# Side-chain recognition between a minibinder and a DUF281 protein

The target was a DUF281 domain-containing protein from Caenorhabditis.

Target sequence: MLPFKLLFHLCLFNFAESCLKIRYPGPPKCECPSLLLNWENFKEYDVTGVVRDGESHISSFPLLVLEDENCTVSMYCSGDQELVVFDTDKTHEFLNYPADGMCDPYTQKWLIGDNEGTLITVNRLYGICWKLLNQQPPVTQVPVTPEPACSNCELADFEKQDMHGINFGYLWPYIYTEDGCISMDMICERTDDLECRDVEIYAENYDGNFPIATYKNATFASVRLVCDSRGFRLHYNSIMEIGMLKCMFTDCR

Starting minibinder sequence: MPKMSPARAMRLAKASIKFIKRKRANGEYDESLANAEALLGVLIEYMLENGLDDDAEKVIEMYLS

Computed backbone of the complex, before any changes:
Amino acid sequence: MLPFKLLFHLCLFNFAESCLKIRYPGPPKCECPSLLLNWENFKEYDVTGVVRDGESHISSFPLLVLEDENCTVSMYCSGDQELVVFDTDKTHEFLNYPADGMCDPYTQKWLIGDNEGTLITVNRLYGICWKLLNQQPPVTQVPVTPEPACSNCELADFEKQDMHGINFGYLWPYIYTEDGCISMDMICERTDDLECRDVEIYAENYDGNFPIATYKNATFASVRLVCDSRGFRLHYNSIMEIGMLKCMFTDCR
Amino acid sequence: MPKMSPARAMRLAKASIKFIKRKRANGEYDESLANAEALLGVLIEYMLENGLDDDAEKVIEMYLS
């Protein structure tokens, strides 16, 4: 037990505590504003009026993933839907699927990659999903029979890549095979018009990583993937249960 | 997932036509040619379904020229 006078001397020498506080202070908590909008509240935040009442294209609301104590964010729409974010004084339309970025804990504002890979400041992530030019997959069952398992499918993820000068993903709309299975076109493309010696699509499953398309002297590559009859995952020929897709661009000029 | 837009569709259509014509001129009738032709068909249908008839006509004219 320290004597009371020693405790006062330690308090009088707050320099060590001040130095320790300076030495240890981390950044503030990430509390950047985000909200999952719904049918009852979305119009309140459409400050620029981009959603028209008579021609509403809103088909769903985005998913929001927060990681690293809310400091890392991904907001995205499923399918071929456009993510639209209502900022405080403007509206952001994302052509590249996710609004990915990080919270600046000192300003409490989001730093989000735009369609060109430039970081933009977004004051709040208040998002909707809308279909500007095309509809949700048609819910047509002709003849009226139970849908096959493969009319629903777990799509492969995309390996994270530097998006500078490139874009990739699935192309909407879905195409149904004769057996009613989902098929999806996967696209890898240059956005800077450089022609590459090779543009390749790789598919990864439990057996490894395989090239499934190779375009020579091209600015893009594409391949059609089909849902397995069990409705589990996409496959390409004998490459089953594809979990990850990746683009490779070689010798671009 | 990347979103289709009129500008992206036109860019992909032009790239597809260039690639298809090069492959056919070289006599290279392989899976990449078939895939590119299928994609071009999807892009033209996208244009027609979305009221981009002038763009679809331009693409068809480029392909046939």

Every structure and binding outcome described here came from computation, and none from measurement.

## Trial 1: Asn35 to Ile and Ala36 to Phe

The predicted binding outcome for Asn35 to Ile with Ala36 to Phe, compared with the starting sequence, was a large loss. In the binder's second helix, Asn35 had hydrogen-bonded to the backbone of target Ser222, and the backbone of Ala36 to target Tyr215. The variant could not be placed reliably on the target. Isoleucine cannot form a side-chain hydrogen bond, and phenylalanine may have been too bulky, but their effects were not separated. The starting design remained the parent sequence.

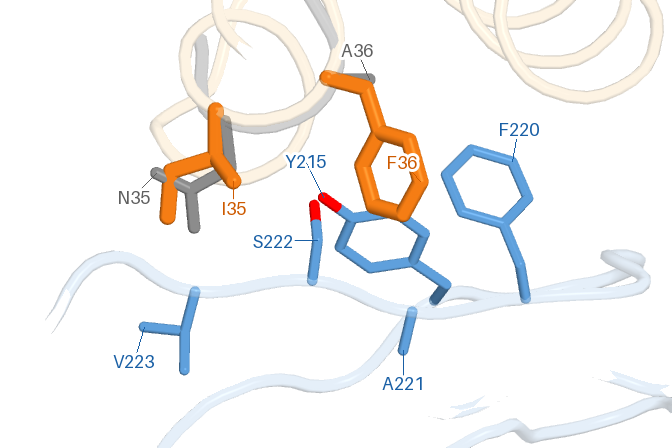
Asn35 to Ile and Ala36 to Phe, laid onto the parent's pose near target Tyr215, Phe220 and Ser222, with old side chains gray, new ones orange and target residues blue. Dashes in these pictures mark polar contacts in a single prediction; the discussion ignores those that don't recur across predictions.

## Trial 2: Val42 to Gln

The prediction for Val42 to Gln placed it far above the parent sequence. Valine, in the second helix, had only grazed target Leu171, Ile175, Asp185 and Arg224. Glutamine lay against target Trp172 and hydrogen-bonded to both Trp172 and Asp185, suggesting that its longer, amide-tipped chain found polar partners unavailable to valine.

As the binder shifted, its Met4 also met target Trp172, although the backbone bonds from its Ser32 and Ala36 to target Tyr215 were lost. This variant became the parent sequence.

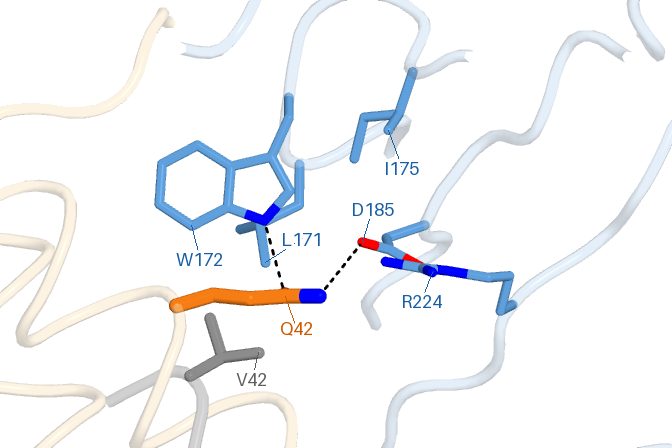
Val42 to Gln among target Leu171, Trp172, Ile175, Asp185 and Arg224.

## Trial 3: Ala38 to Gln

Ala38 to Gln seemed to leave predicted affinity about where it was. This second-helix alanine had made no lasting contact, and glutamine, in a shifted pose, merely brushed target Arg224. The added amide apparently found no useful partner, and the mutation was not retained.

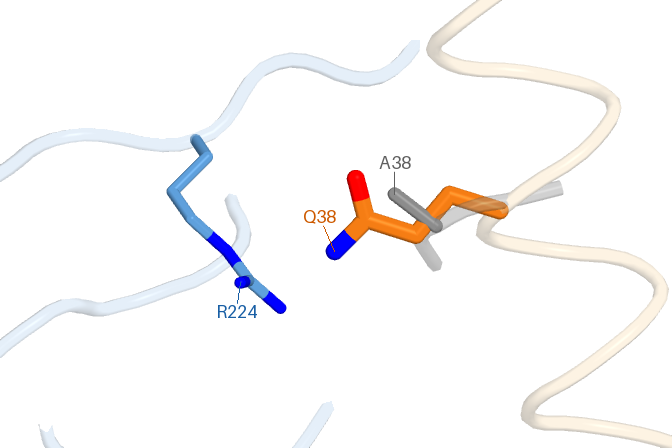
Ala38 to Gln beside target Arg224.

## Trial 4: Pro2 to Ile and Phe19 to Tyr

The computed verdict on Pro2 to Ile with Phe19 to Tyr was improved binding. In the binder's opening loop, proline had rested on target Asn167, whereas isoleucine only skimmed target Tyr170 and Leu171. In the first helix, tyrosine kept phenylalanine's contacts with target Tyr215, Ala218 and Phe220, a patch well suited to an aromatic ring.

The pose shifted, and the backbone of binder Ser32 regained its hydrogen bond to target Tyr215. That may have helped, but neither mutation could be credited alone. Both were carried into the new parent sequence, alongside Gln42.

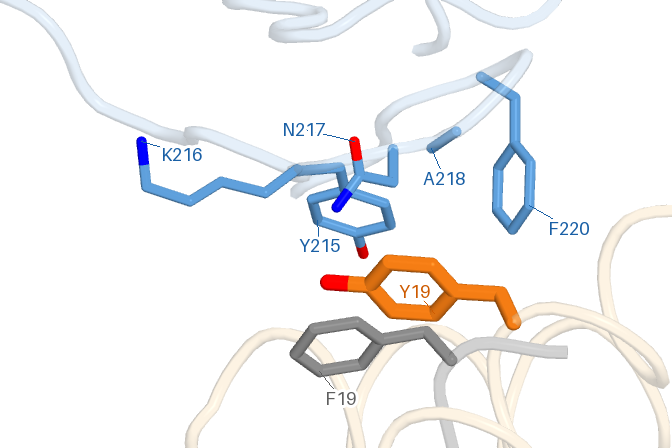
Phe19 to Tyr with target Tyr215, Lys216, Asn217, Ala218 and Phe220.

## Trial 5: Ala15 to Phe

Introducing Ala15 to Phe was predicted to lower binding sharply. The first-helix alanine had sat against target Phe220. With phenylalanine, the binder took a different pose, and the ring lay on another surface that included target Met102, Leu111, Ile112 and Leu119. The original site probably had room for a methyl group but not a ring. The parent sequence was kept.

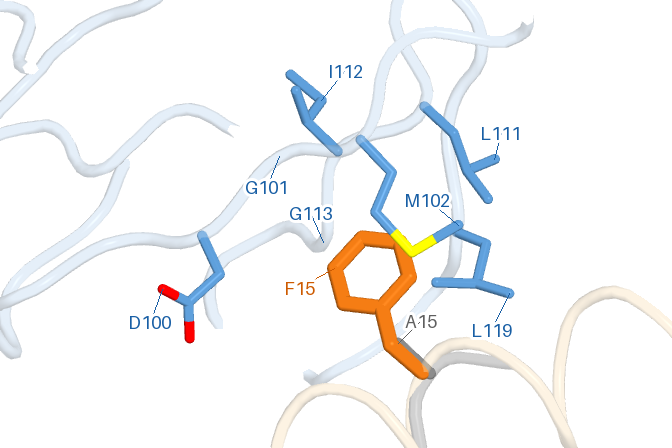
Ala15 to Phe near target Met102, Leu111, Ile112 and Leu119, with the old binder laid onto the new pose.

## Trial 6: Leu43 to Lys

For Leu43 to Lys, the modelled outcome relative to the parent sequence was a large loss. Leucine, in the second helix, had pressed against target Trp172, while lysine made only glancing contact there and with target Leu171. The binder shifted, losing both the Met4 contact and the Gln42 hydrogen bond to that tryptophan. A flexible, charged chain appeared to cover the indole ring poorly, and the mutation was dropped.

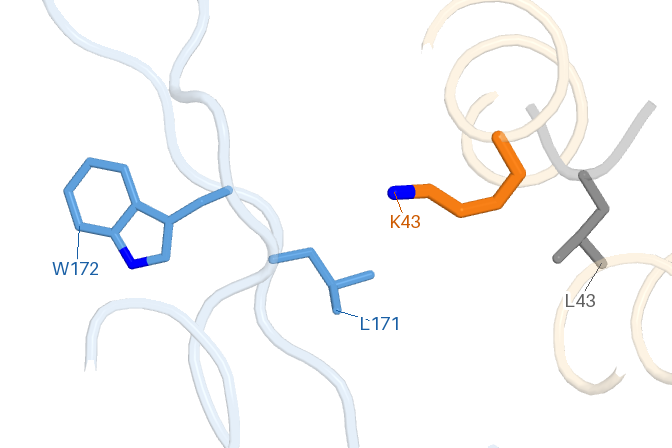
Leu43 to Lys beside target Leu171 and Trp172.

## Trial 7: Arg8 to Phe and Ser16 to Thr

The calculation ranked Arg8 to Phe with Ser16 to Thr below the parent sequence. Both positions lay in the first helix. Arginine's salt bridge with target Glu189 gave way to a nonpolar contact between phenylalanine and target Leu171, while threonine settled on target Phe220, which serine had hardly reached.

In the shifted pose, binder Lys18 also lost its salt bridge with target Glu195. The new contacts apparently did not repay the lost charge pairing, and neither mutation was kept.

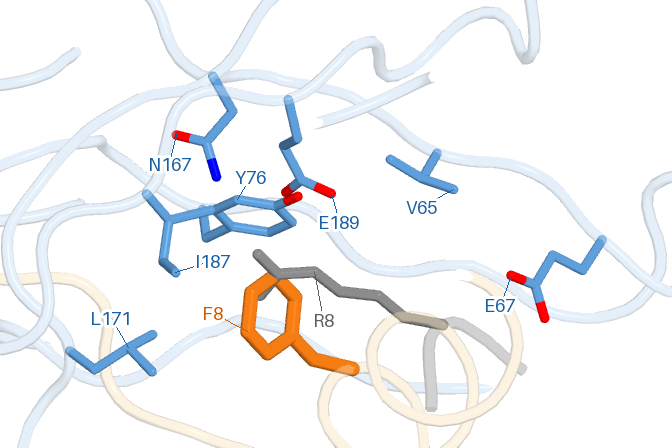
Arg8 to Phe with target residues including Asn167, Leu171, Ile187 and Glu189.

## Trial 8: Arg8 to Phe

On its own, Arg8 to Phe appeared to leave predicted affinity lower. The salt bridge with target Glu189 was again traded for contact with target Leu171. Binder Ile2 gained backbone hydrogen bonds to target Tyr170 and Trp172, but binder Leu12 parted from target Glu189, and the Lys18 salt bridge was lost once more. This mutation was thus enough to cause a decline without Thr16, and it was set aside.

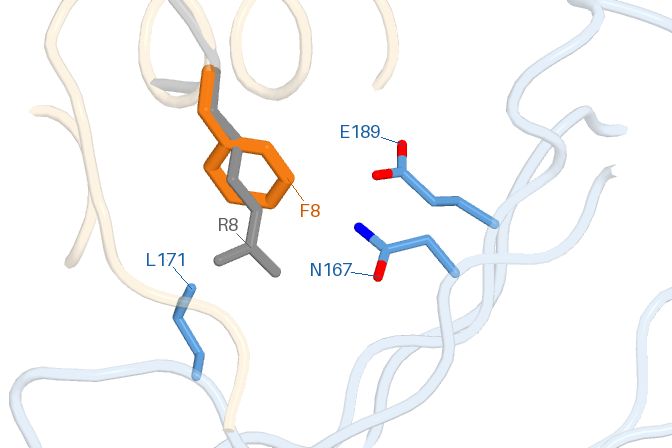
Arg8 to Phe near target Asn167, Leu171 and Glu189, with the old binder superimposed on the new pose.

## Trial 9: Ser16 to Phe and Arg22 to Thr

The verdict on Ser16 to Phe with Arg22 to Thr was greatly reduced predicted binding. Phenylalanine reached target Ile187 and Phe220. Further along the first helix, however, arginine had paired with target Glu195 and hydrogen-bonded to the backbone of target Asn217, and the short, neutral threonine did neither.

The pose shifted, and binder Glu31, Ser32 and Asn35 lost their hydrogen bonds to target Tyr236, Tyr215 and Ser222, respectively. Either the added bulk or the missing arginine could have been responsible. The parent sequence stood.

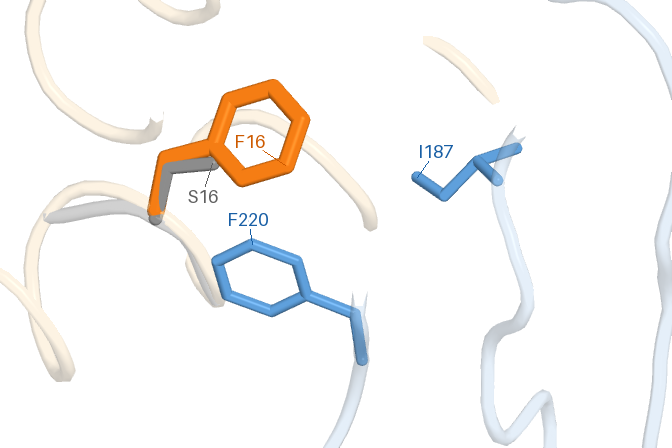
Ser16 to Phe beside target Ile187 and Phe220, with the old binder laid onto the new pose.

## Trial 10: Asn35 to Asp

Introducing Asn35 to Asp lowered modelled binding. Aspartate remained loosely near target Tyr215 and Ser222 but lost asparagine's hydrogen bond to the Ser222 backbone, and binder Ser32 lost its bond to target Tyr215. The two side chains are similar in size, but the carboxylate cannot donate a hydrogen bond, so the site probably favored a neutral donor. Asn35 was retained.

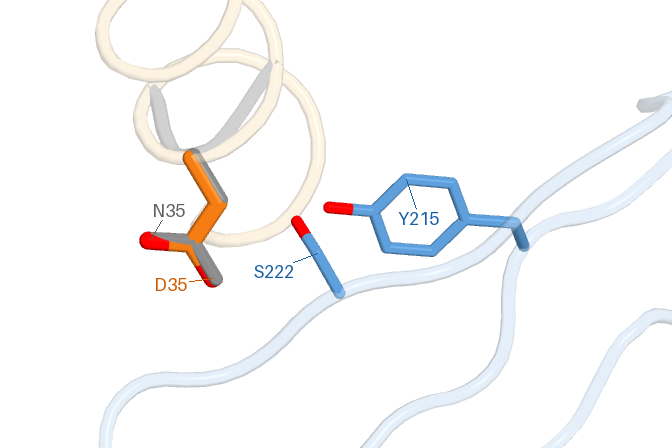
Asn35 to Asp near target Tyr215 and Ser222, with the old binder overlaid on the new pose.

## Trial 11: Gln42 to Leu

Set against the parent sequence, Gln42 to Leu brought a large predicted loss. Leucine made contact with target Leu171, Ile175 and Asp185 but gave up glutamine's hydrogen bond and packing with target Trp172. Binder Met4 and Leu43 also left that ring as the pose shifted. Nonpolar contact nearby seemed no substitute for an amide that helped position the binder on the tryptophan, and Gln42 stayed.

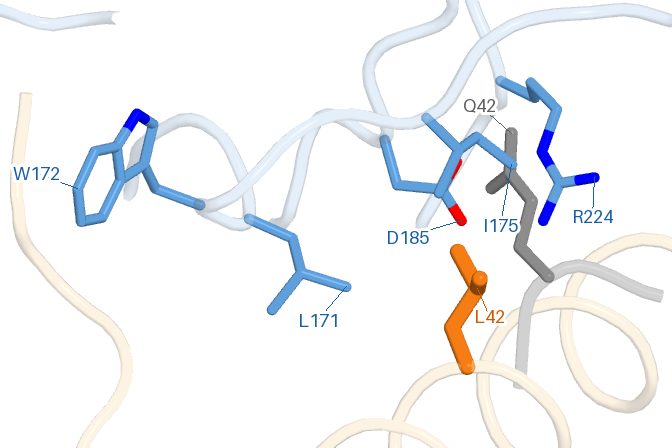
Gln42 to Leu among target Leu171, Trp172, Ile175, Asp185 and Arg224.

## Trial 12: Leu43 to Glu

Modelling placed Leu43 to Glu far below the parent sequence. Glutamate held no steady contact, and target Trp172 lost its packing with binder Leu43 and Met4 as well as its hydrogen bond to Gln42. Since side chains of either charge had fared badly, the likely cause was the removal of leucine's nonpolar surface. The mutation was discarded.

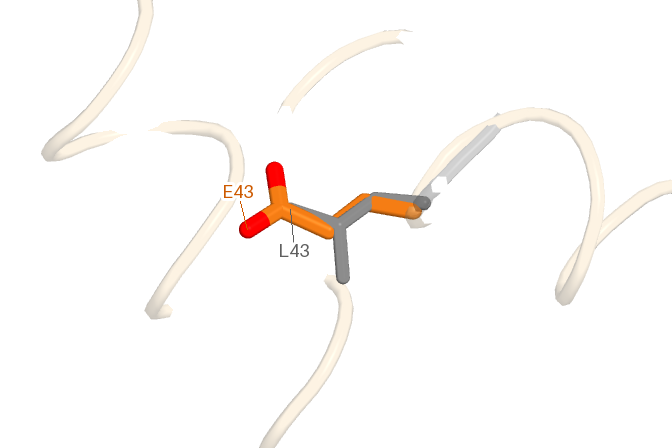
Leu43 to Glu, with the old binder laid onto the new pose and no target residue close enough to draw.

## Trial 13: Arg8 to Met

Arg8 to Met seemed to leave computed affinity lower. Methionine only brushed target Asn167 and Glu189, and in the shifted pose binder Met4 and Gln42 came away from target Trp172. Methionine is long and flexible but, like phenylalanine, uncharged, which strengthened the inference that this position needed its salt bridge to target Glu189. Arg8 was kept.

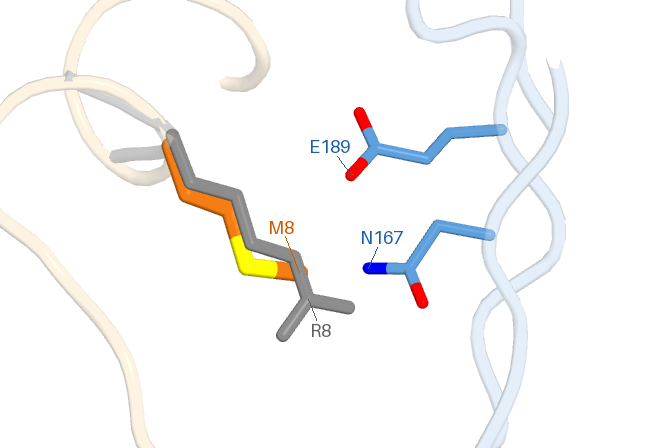
Arg8 to Met near target Asn167 and Glu189, with the old binder superimposed on the new pose.

## Trial 14: Ser16 to Thr and Tyr29 to Thr

The predicted verdict on Ser16 to Thr with Tyr29 to Thr was much weaker binding. Thr16 again rested on target Phe220, while position 29, in a binder loop, had no stable target contact before or after. The binder shifted, losing the Lys18 salt bridge to target Glu195 and the Asn35 hydrogen bond to target Ser222.

Tyr29 may have supported the binder's own fold, but neither mutation was tested alone, and their direct contacts did not explain the loss. Neither was carried forward.

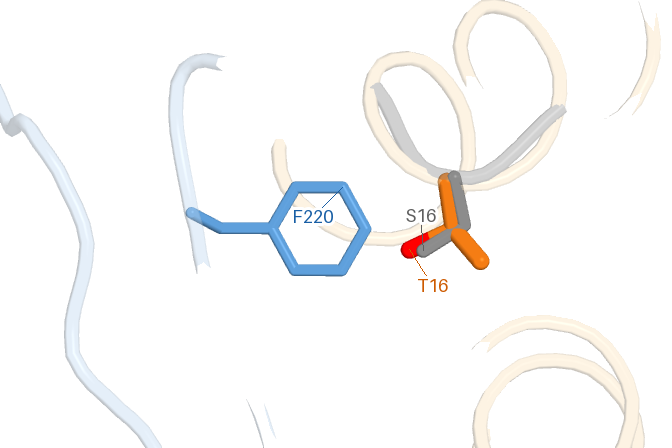
Ser16 to Thr beside target Phe220, with the old binder overlaid on the new pose.

## Trial 15: Arg11 to Lys

Introducing Arg11 to Lys was predicted to lower binding. This first-helix arginine had formed a salt bridge with target Glu189, whereas lysine paired with target Asp193. The binder moved, and its Gln42 lost the hydrogen bond to target Trp172. Positive charge alone was apparently insufficient, perhaps because arginine's longer reach and broad guanidinium group better suited the glutamate. The parent sequence was unchanged.

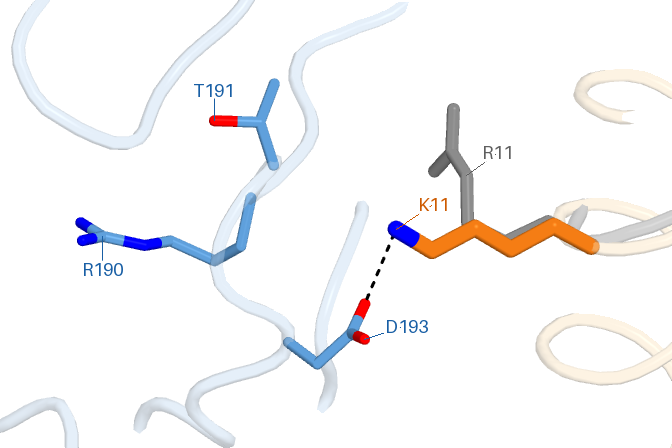
Arg11 to Lys near target Arg190, Thr191 and Asp193, with the old binder laid onto the new pose.

## Trial 16: Gln42 to Ile

The computed outcome for Gln42 to Ile, compared with the parent sequence, was a large loss. Isoleucine lay against target Leu171 and Ile175 in place of Trp172, and binder Leu43 lost the tryptophan too. Valine, leucine and isoleucine had all fallen far short of glutamine, pointing to their shared lack of a polar tip. Gln42 was retained.

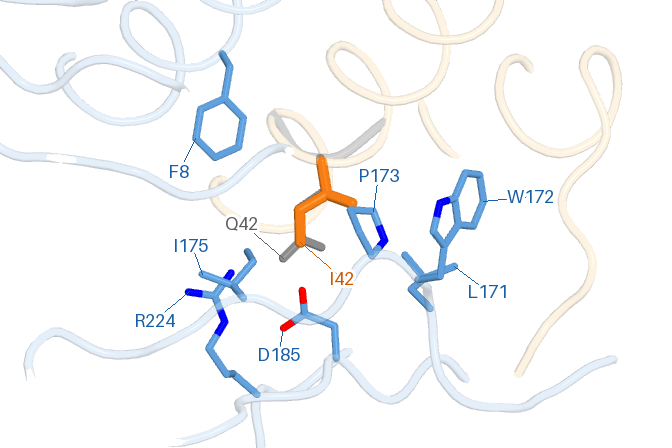
Gln42 to Ile near target Leu171, Trp172, Ile175 and Asp185, with the old binder superimposed on the new pose.

## Trial 17: Ala38 to Gln and Lys58 to Glu

The prediction put Ala38 to Gln with Lys58 to Glu below the parent sequence. Gln38 again only grazed target Arg224, and position 58, in the binder's third helix, made no persistent target contact with either side chain. Ala38 to Gln had been neutral in an earlier parent, which cast suspicion on the charge reversal without isolating it. The contacts offered no explanation, and both mutations were dropped.

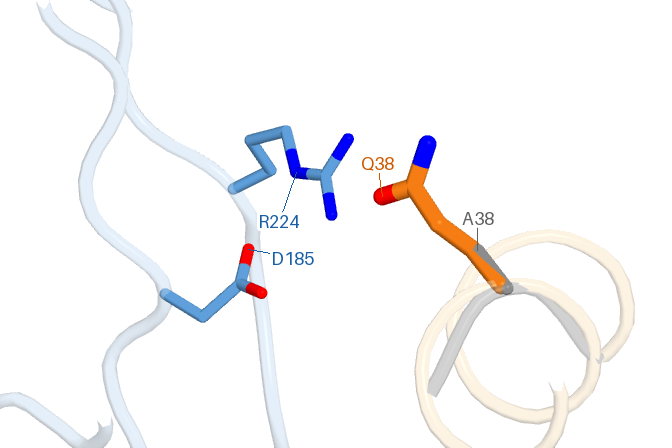
Ala38 to Gln near target Asp185 and Arg224, with the old binder overlaid on the new pose.

## Trial 18: Arg11 to Asn

Arg11 to Asn appeared to leave predicted affinity far lower. Asparagine lost the salt bridge with target Glu189 and found no other steady partner. As the binder shifted, its Leu12 left that glutamate, and its Asn35 and Gln42 lost their hydrogen bonds to the target. The penalty exceeded that for lysine, plausibly because asparagine lacked both reach and charge. Arg11 stayed.

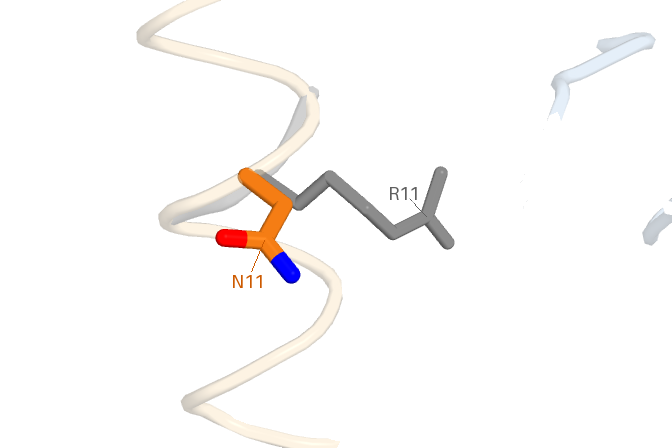
Arg11 to Asn, with the old binder laid onto the new pose and no target residue near enough to show.

## What the target favored in a binder

The best design was that of trial 4, which carried Pro2 to Ile, Phe19 to Tyr and Val42 to Gln. It had a confidently modelled interface and was predicted to bind far better than the starting design.

Final sequence: MIKMSPARAMRLAKASIKYIKRKRANGEYDESLANAEALLGQLIEYMLENGLDDDAEKVIEMYLS

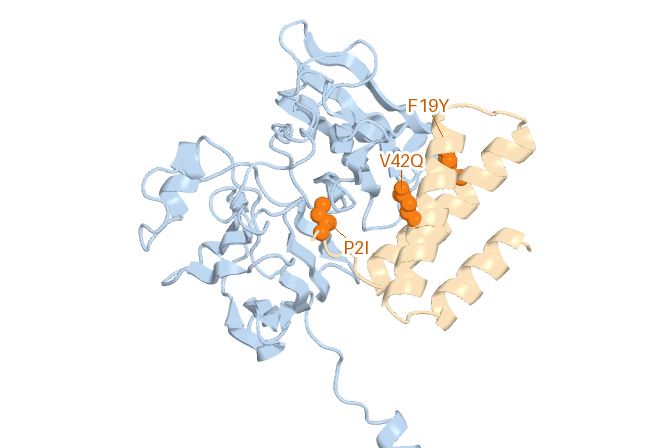
The whole final complex, with the target pale blue, the binder pale orange and the side chains that differ from the start as orange spheres.

Around target Trp172, the predictions favored a hydrogen-bonding glutamine at binder position 42 beside a nonpolar leucine at 43, with binder Met4 and Tyr46 also against the ring. At target Glu189 they favored arginine at both 8 and 11, while binder Lys18 and Arg22 paired with target Glu195.

The surface around target Tyr215 and Phe220 accommodated a small alanine at binder position 15, an aromatic ring at 19 and leucine at 39, with binder Leu12 on target Ile187. A neutral asparagine at 35 was preferred for the backbone of target Ser222, accompanied by hydrogen bonds from binder Glu31 and Ser32, which were never varied.

The predictions argued against aliphatic side chains at binder position 42, charge at 43, aspartate at 35, a bulky ring at 15 and replacement of Arg8 or Arg11. More tentatively, since the evidence came from paired mutations, they favored leaving binder Ser16, Arg22, Tyr29, Ala36 and Lys58 as they were.